Student: The target is the type II secretion system protein GspM from the Burkholderia cepacia complex.

Target sequence: QMTEQANEARSLAAAAQGVAPTGIALRDALTSSLSDHGFAAAQVQVVGNGVQIPLKNAAFPAWTQWVDDVRKQFKVQVAEAHATALKEDGQVDLTVVMQPSSANNK

Starting nanobody, numbered sequentially: QVQLQESGGGLVQAGGSLRLSCAASGSISSFDLLGWYRQAPGKQRELVAVILFGVIDYADSVKGRFTISRDNAKNTVYLQMDSLRPEDTAVYYCNAKRFGVEGGNYWGQGTQVTVSS

Tutor: All the structures and binding effects we discuss are computed by a model, not measured in a laboratory.

Student: What does Glu102Ser do to the nanobody?

Tutor: Predicted binding is reduced. Glu102, in CDR3, has no stable contact with the target, yet with serine the complex cannot be modelled reliably. The contacts don't explain this. The starting design remains the parent, our best so far.

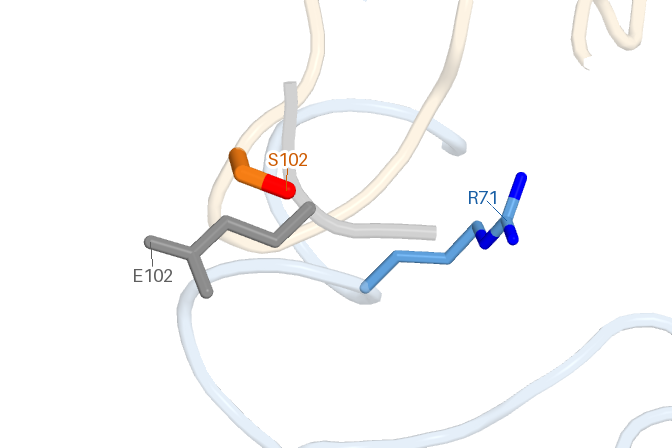
Glu102Ser is shown with target Arg71, with the old side chain gray, the new one orange and target residues blue. Only one of the repeated predictions is pictured each time, with dashes for its possible hydrogen bonds; the text counts only contacts that most of the models share.

Student: What about Tyr58Ser/Phe99Leu/Gly100Ser?

Tutor: This candidate is expected to be a weaker binder, and its placement is uncertain. Tyr58 in CDR2 has no lasting contact, while in CDR3, Phe99 rests against target Thr64 and Val67, and Gly100 grazes target Arg71 and Gln77. Leucine may cover less of that helix than the ring does, but the three effects can't be separated.

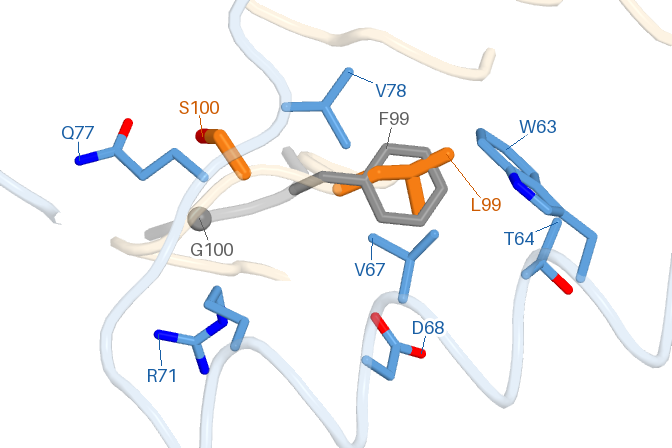
Phe99Leu and Gly100Ser are overlaid on the parent's pose near target Thr64, Val67, Arg71 and Gln77.

Student: And Gly100Ser alone?

Tutor: It is predicted to be harmful, again leaving no dependable pose. Glycine has no side chain and permits unusual backbone angles, so the loop may need its compactness or flexibility beside target Arg71.

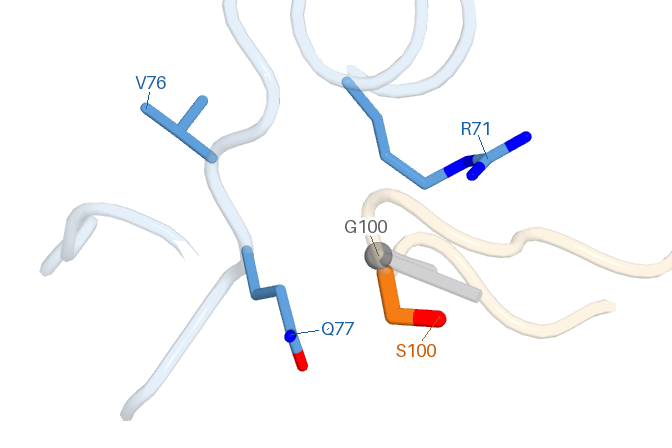
Gly100Ser is overlaid on the parent's pose near target Arg71, Val76 and Gln77.

Student: How does Leu33Pro fare in CDR1?

Tutor: It is predicted to diminish binding. Leu33 lies against target Phe60, an aromatic ring suited to hydrophobic partners. With proline, the model finds no convincing arrangement, perhaps because it has less reach and constrains the backbone.

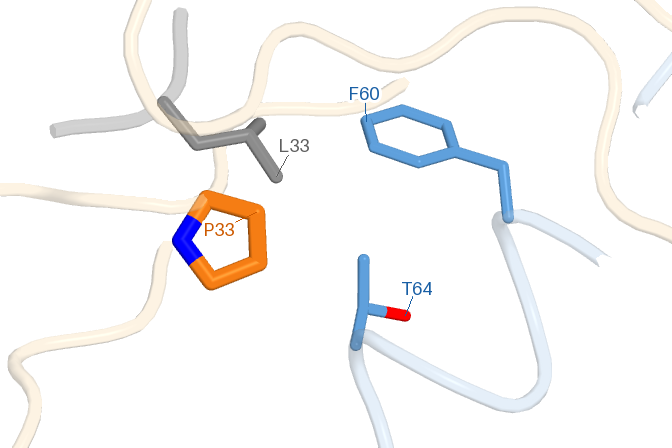
Leu33Pro is shown with target Phe60 and Thr64.

Student: What happens with Val55Ser in CDR2?

Tutor: Predicted binding is greatly improved, and this candidate becomes the parent. Valine sits against target Ala83, whereas serine lightly brushes Ala81 and His82 on the same strand. Those slight contacts hardly explain the gain, though a small polar residue may let the loop settle better along the strand.

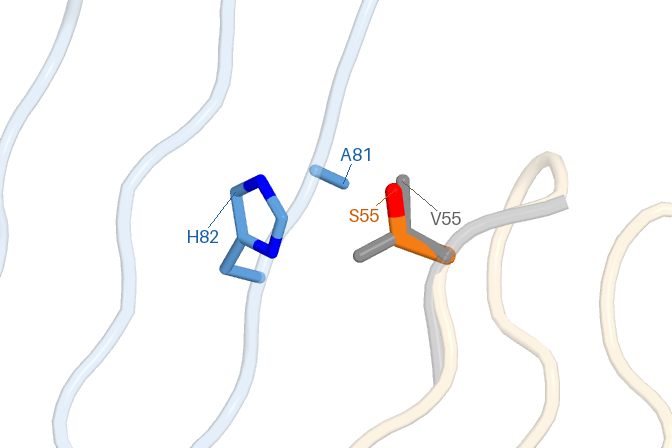
Val55Ser is shown by target Ala81 and His82, with the old binder overlaid on the new pose.

Student: Suppose that parent receives Leu52Met/Tyr58Asp/Phe99Gln.

Tutor: Predicted binding is sharply reduced, with no trustworthy pose. In the parent, Leu52 in CDR2 meets target Trp63 and Ala81, Tyr58 skims Thr84 and Ala85, and Phe99 covers Thr64, Val67 and Asp68. Trading two rings for polar groups and altering the leucine plausibly weakens hydrophobic packing, though no one substitution can be blamed.

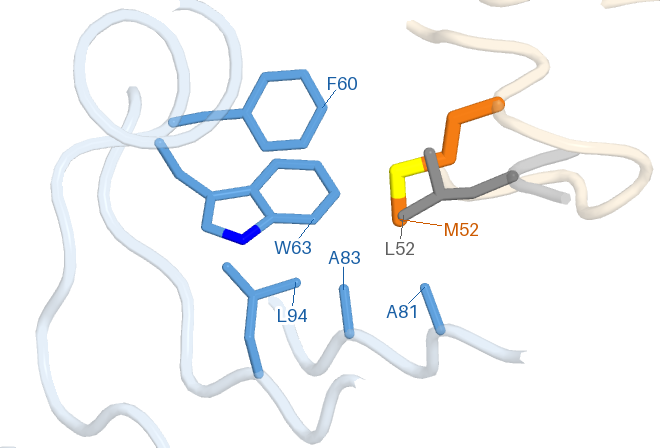
Leu52Met is shown with target Phe60, Trp63, Ala81 and Ala83.

Student: What does Asp57Glu do in CDR2?

Tutor: It is expected to give a weaker binder. Asp57 contacts target His82 and Ala83 and hydrogen-bonds to the Ala83 backbone. Glutamate keeps only the packing with Ala83, so the longer side chain seems to retain the cost of a charge without the compensating bond.

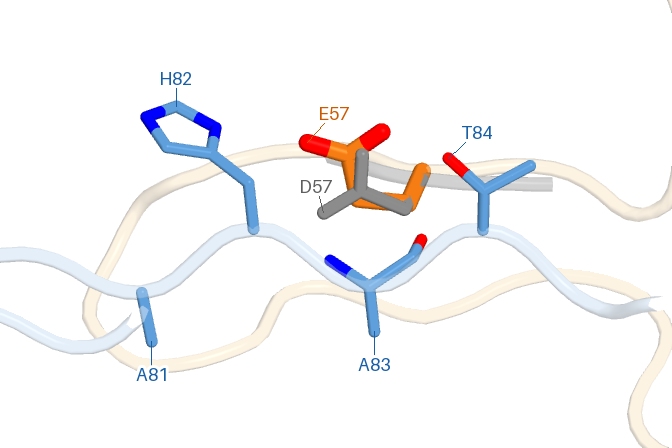
Asp57Glu is shown with target His82 and Ala83.

Student: And Asp32Phe/Leu52Val/Asp57Ser?

Tutor: Together they are predicted to be very harmful, and the binding position becomes unclear. Phenylalanine cannot make the salt bridge from Asp32 in CDR1 to target Arg71. Valine may fall short of target Trp63, and serine may miss the bond to Ala83. Any of these could contribute.

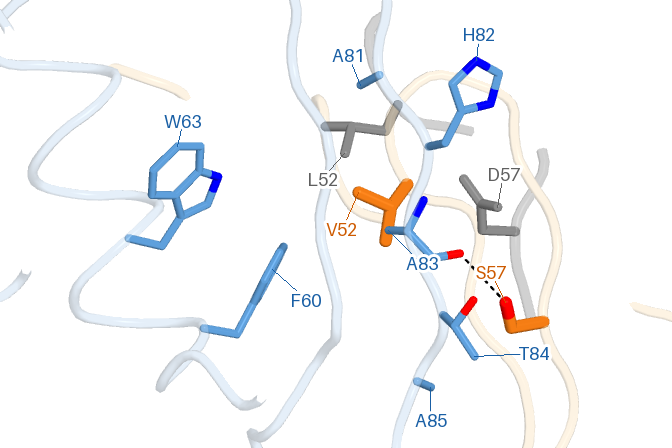
Asp57Ser and Leu52Val are shown with target Trp63, Ala81, His82 and Ala83.

Student: How about Phe99Tyr?

Tutor: It is predicted to diminish binding greatly. Phenylalanine lies across target Thr64, Val67 and Asp68, but the tyrosine candidate has no reliable placement. The only addition is a hydroxyl, which may be pushed into a nonpolar spot without a partner.

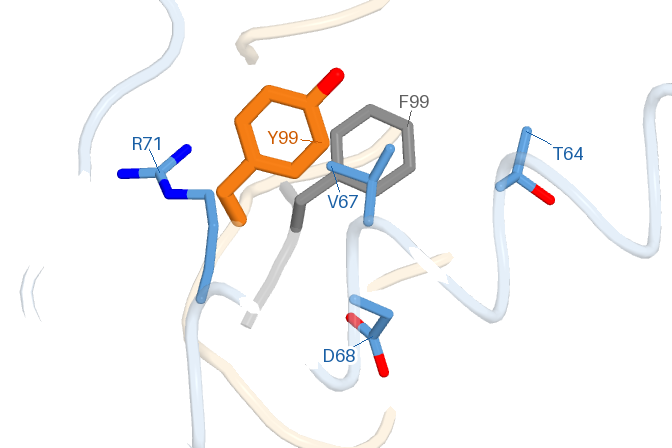
Phe99Tyr is overlaid on the parent's pose near target Thr64, Val67 and Asp68.

Student: What comes of Ser55Val/Lys97Arg/Asn105Asp?

Tutor: This is expected to be a much weaker binder, with an unresolved pose. In CDR3, Lys97 forms a salt bridge with target Asp68, while Asn105 has no persistent contact. Restoring Val55 undoes the earlier gain, making it a likely contributor, but the other substitutions aren't isolated.

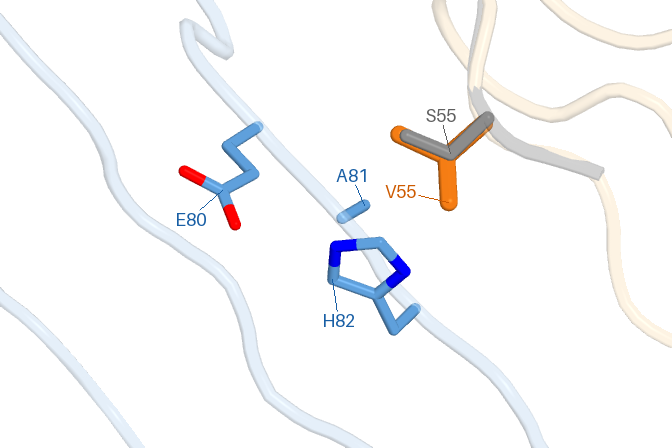
Ser55Val is overlaid on the parent's pose near target Glu80, Ala81 and His82.

Student: What about Leu33Val?

Tutor: Predicted binding is strongly reduced, and the model can't place the nanobody with confidence. Valine is hydrophobic too, but it is shorter and branches next to the backbone, so it probably fits target Phe60 less well.

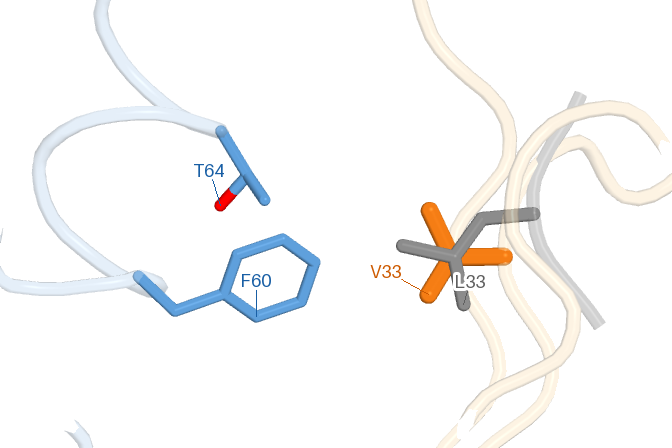
Leu33Val is shown with target Phe60 and Thr64.

Student: And Gly100Val?

Tutor: It is predicted to be very harmful. In this parent, the Gly100 backbone hydrogen-bonds to target Asp68; with valine, no clear pose emerges. As with serine, adding a side chain may crowd the target or distort the loop.

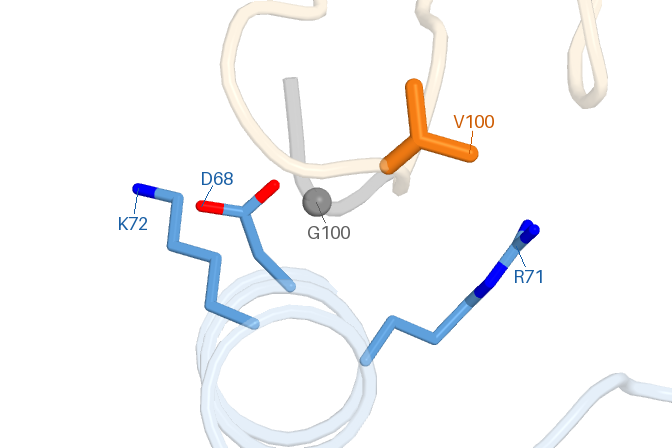
Gly100Val is overlaid on the parent's pose near target Asp68, Arg71 and Lys72.

Student: How does Phe99Ser do?

Tutor: A far weaker binder is expected, without a credible pose. Serine is small and polar, so it presumably cannot replace the broad surface that phenylalanine presents to target Thr64, Val67 and Asp68.

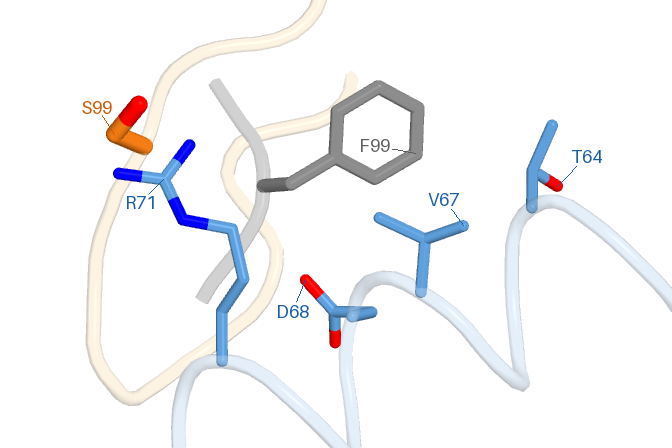
Phe99Ser is overlaid on the parent's pose near target Thr64, Val67 and Asp68.

Student: What happens with Asp57Leu/Lys97Arg/Glu102Ser?

Tutor: The combination is predicted to boost binding greatly, and it becomes the parent. Leu57 gives up the hydrogen bond to target Ala83 but nestles among Phe60, Ala83, Thr84, Ala85 and Val92, a largely nonpolar patch. Arg97 loses the salt bridge and only grazes target Thr64, Gln65 and Asp68, while Ser102 has no stable contact. Elsewhere, binder Leu52 reaches target Phe60, Ser55 hydrogen-bonds to target His82, and binder Asp60 meets target Lys87.

Student: Which substitution is responsible?

Tutor: Leu57 is the plausible inference, given its new packing, but it isn't tested alone. Both companions appear in earlier candidates with reduced predicted binding, so their effects may depend on context.

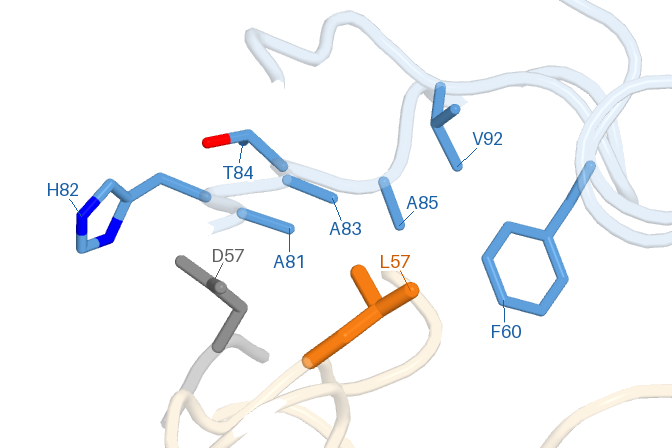
Asp57Leu is shown with target Phe60, Ala83, Thr84, Ala85 and Val92.

Student: From there, what about Leu33Arg/Ser55Ala/Ala59Gly?

Tutor: Predicted binding is heavily reduced, and the pose is in doubt. Arginine brings a charge to the position facing target Phe60. Alanine lacks the hydroxyl of Ser55, which now hydrogen-bonds to target His82 and the Ala81 backbone. Ala59 in CDR2 only skims target Ala85. The first two look costlier, though their shares are unknown.

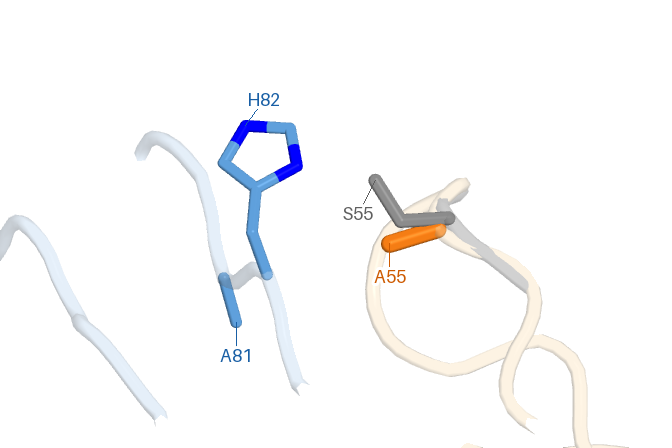
Ser55Ala is overlaid on the parent's pose near target Ala81 and His82.

Student: And Leu33Ile?

Tutor: It is predicted to be very harmful. Isoleucine still touches target Phe60, but binder Asp60 loses its contact with target Lys87. That seems too little to explain the drop. Since leucine and isoleucine are isomers, shape probably matters here as well as hydrophobicity.

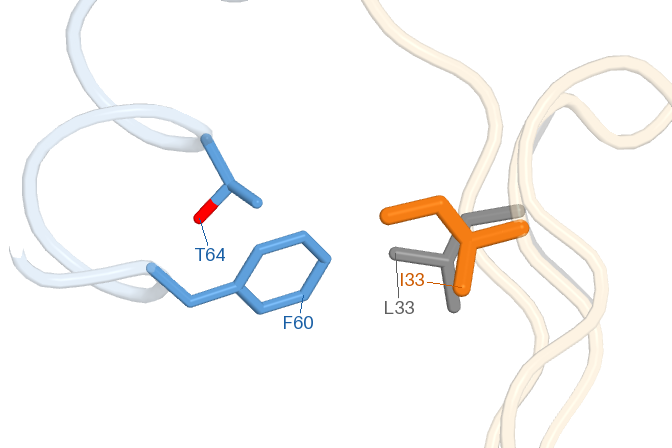
Leu33Ile is shown with target Phe60 and Thr64.

Student: What does Phe99Trp do?

Tutor: It is predicted to diminish binding. Tryptophan keeps target Thr64 and Val67, reaches Trp63, Arg71 and Val78, and hydrogen-bonds to Asp68 and, backbone to backbone, Val78. But the pose shifts. Binder Val50 gains target Phe60 and binder Phe53 gains Ala79 and Glu80, while Asp32 loses its salt bridge to Arg71 and Leu52 leaves Phe60 and Trp63. The larger ring apparently gains contacts at the expense of more valuable ones.

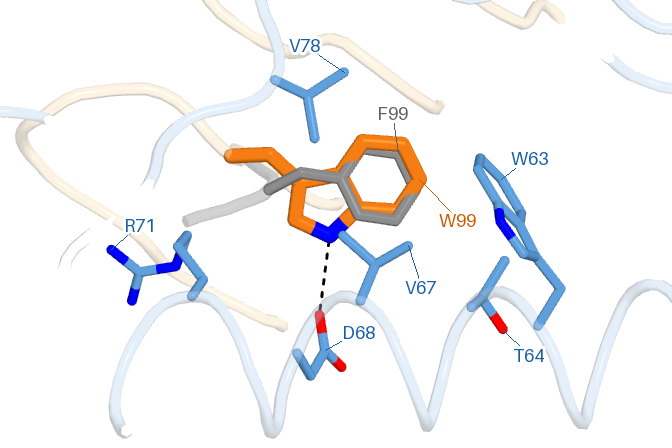
Phe99Trp is shown by target Trp63, Val67, Asp68 and Val78, with the old binder overlaid on the new pose.

Student: How about Asp32Asn/Arg98Lys/Phe99Val?

Tutor: This candidate is expected to be a much weaker binder, with no settled placement. Asparagine removes the charge that pairs with target Arg71, and valine removes the ring lying on the helix. Arg98 in CDR3 only brushes target Asp68. The result fits the other Phe99 substitutions, without isolating that position.

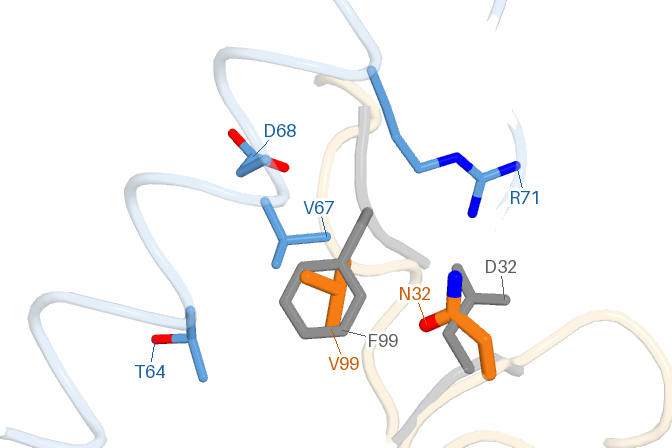
Phe99Val and Asp32Asn are overlaid on the parent's pose near target Thr64, Val67, Asp68 and Arg71.

Student: And Phe53Leu in CDR2?

Tutor: Predicted binding is greatly reduced. Phenylalanine spans target Val78 and Ala81, whereas leucine reaches only Val78. Binder Ser55 also loses its bond to target His82, and Leu57 its contact with target Val92, suggesting that the ring helps seat the whole loop.

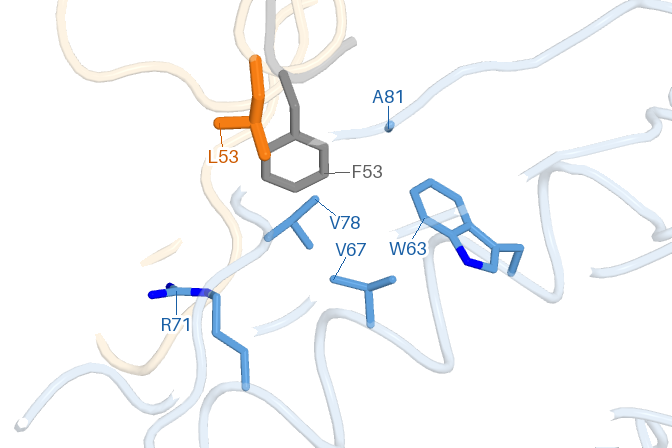
Phe53Leu is shown with target Trp63, Val78 and Ala81.

Student: Which design is best overall?

Tutor: The one carrying Val55Ser/Asp57Leu/Lys97Arg/Glu102Ser. It is expected to be a far stronger binder than the start, and its interface is modelled with confidence.

Its sequence: QVQLQESGGGLVQAGGSLRLSCAASGSISSFDLLGWYRQAPGKQRELVAVILFGSILYADSVKGRFTISRDNAKNTVYLQMDSLRPEDTAVYYCNARRFGVSGGNYWGQGTQVTVSS

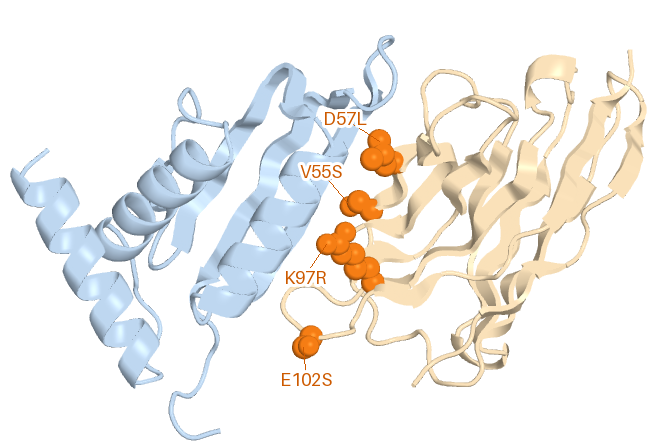
The final complex shows the target in pale blue, the binder in pale orange and the substituted side chains as orange spheres.

Student: So what does this target want from a binder?

Tutor: The predictions favor well-fitted hydrophobic side chains around target Phe60 and Trp63: binder Leu33, Leu52, Leu57 and framework Leu47, with Leu57 also covering the strand at Ala83 to Ala85. They favor phenylalanine at binder position 53, over target Val78 and Ala81, and at 99, over Thr64, Val67 and Asp68.

Polar contacts complete the modelled interface. Binder Ser55 bonds to target Ala81 and His82, Gly100 uses its backbone to reach Asp68, and Asp32 pairs with Arg71, although Asp32 is never changed alone.

The predictions argue against reshaping Leu33, replacing either phenylalanine, adding a side chain at 100, or putting valine at 55 or glutamate at 57. Even conservative substitutions can be costly, and extra contacts may not pay if they displace the rest of the interface.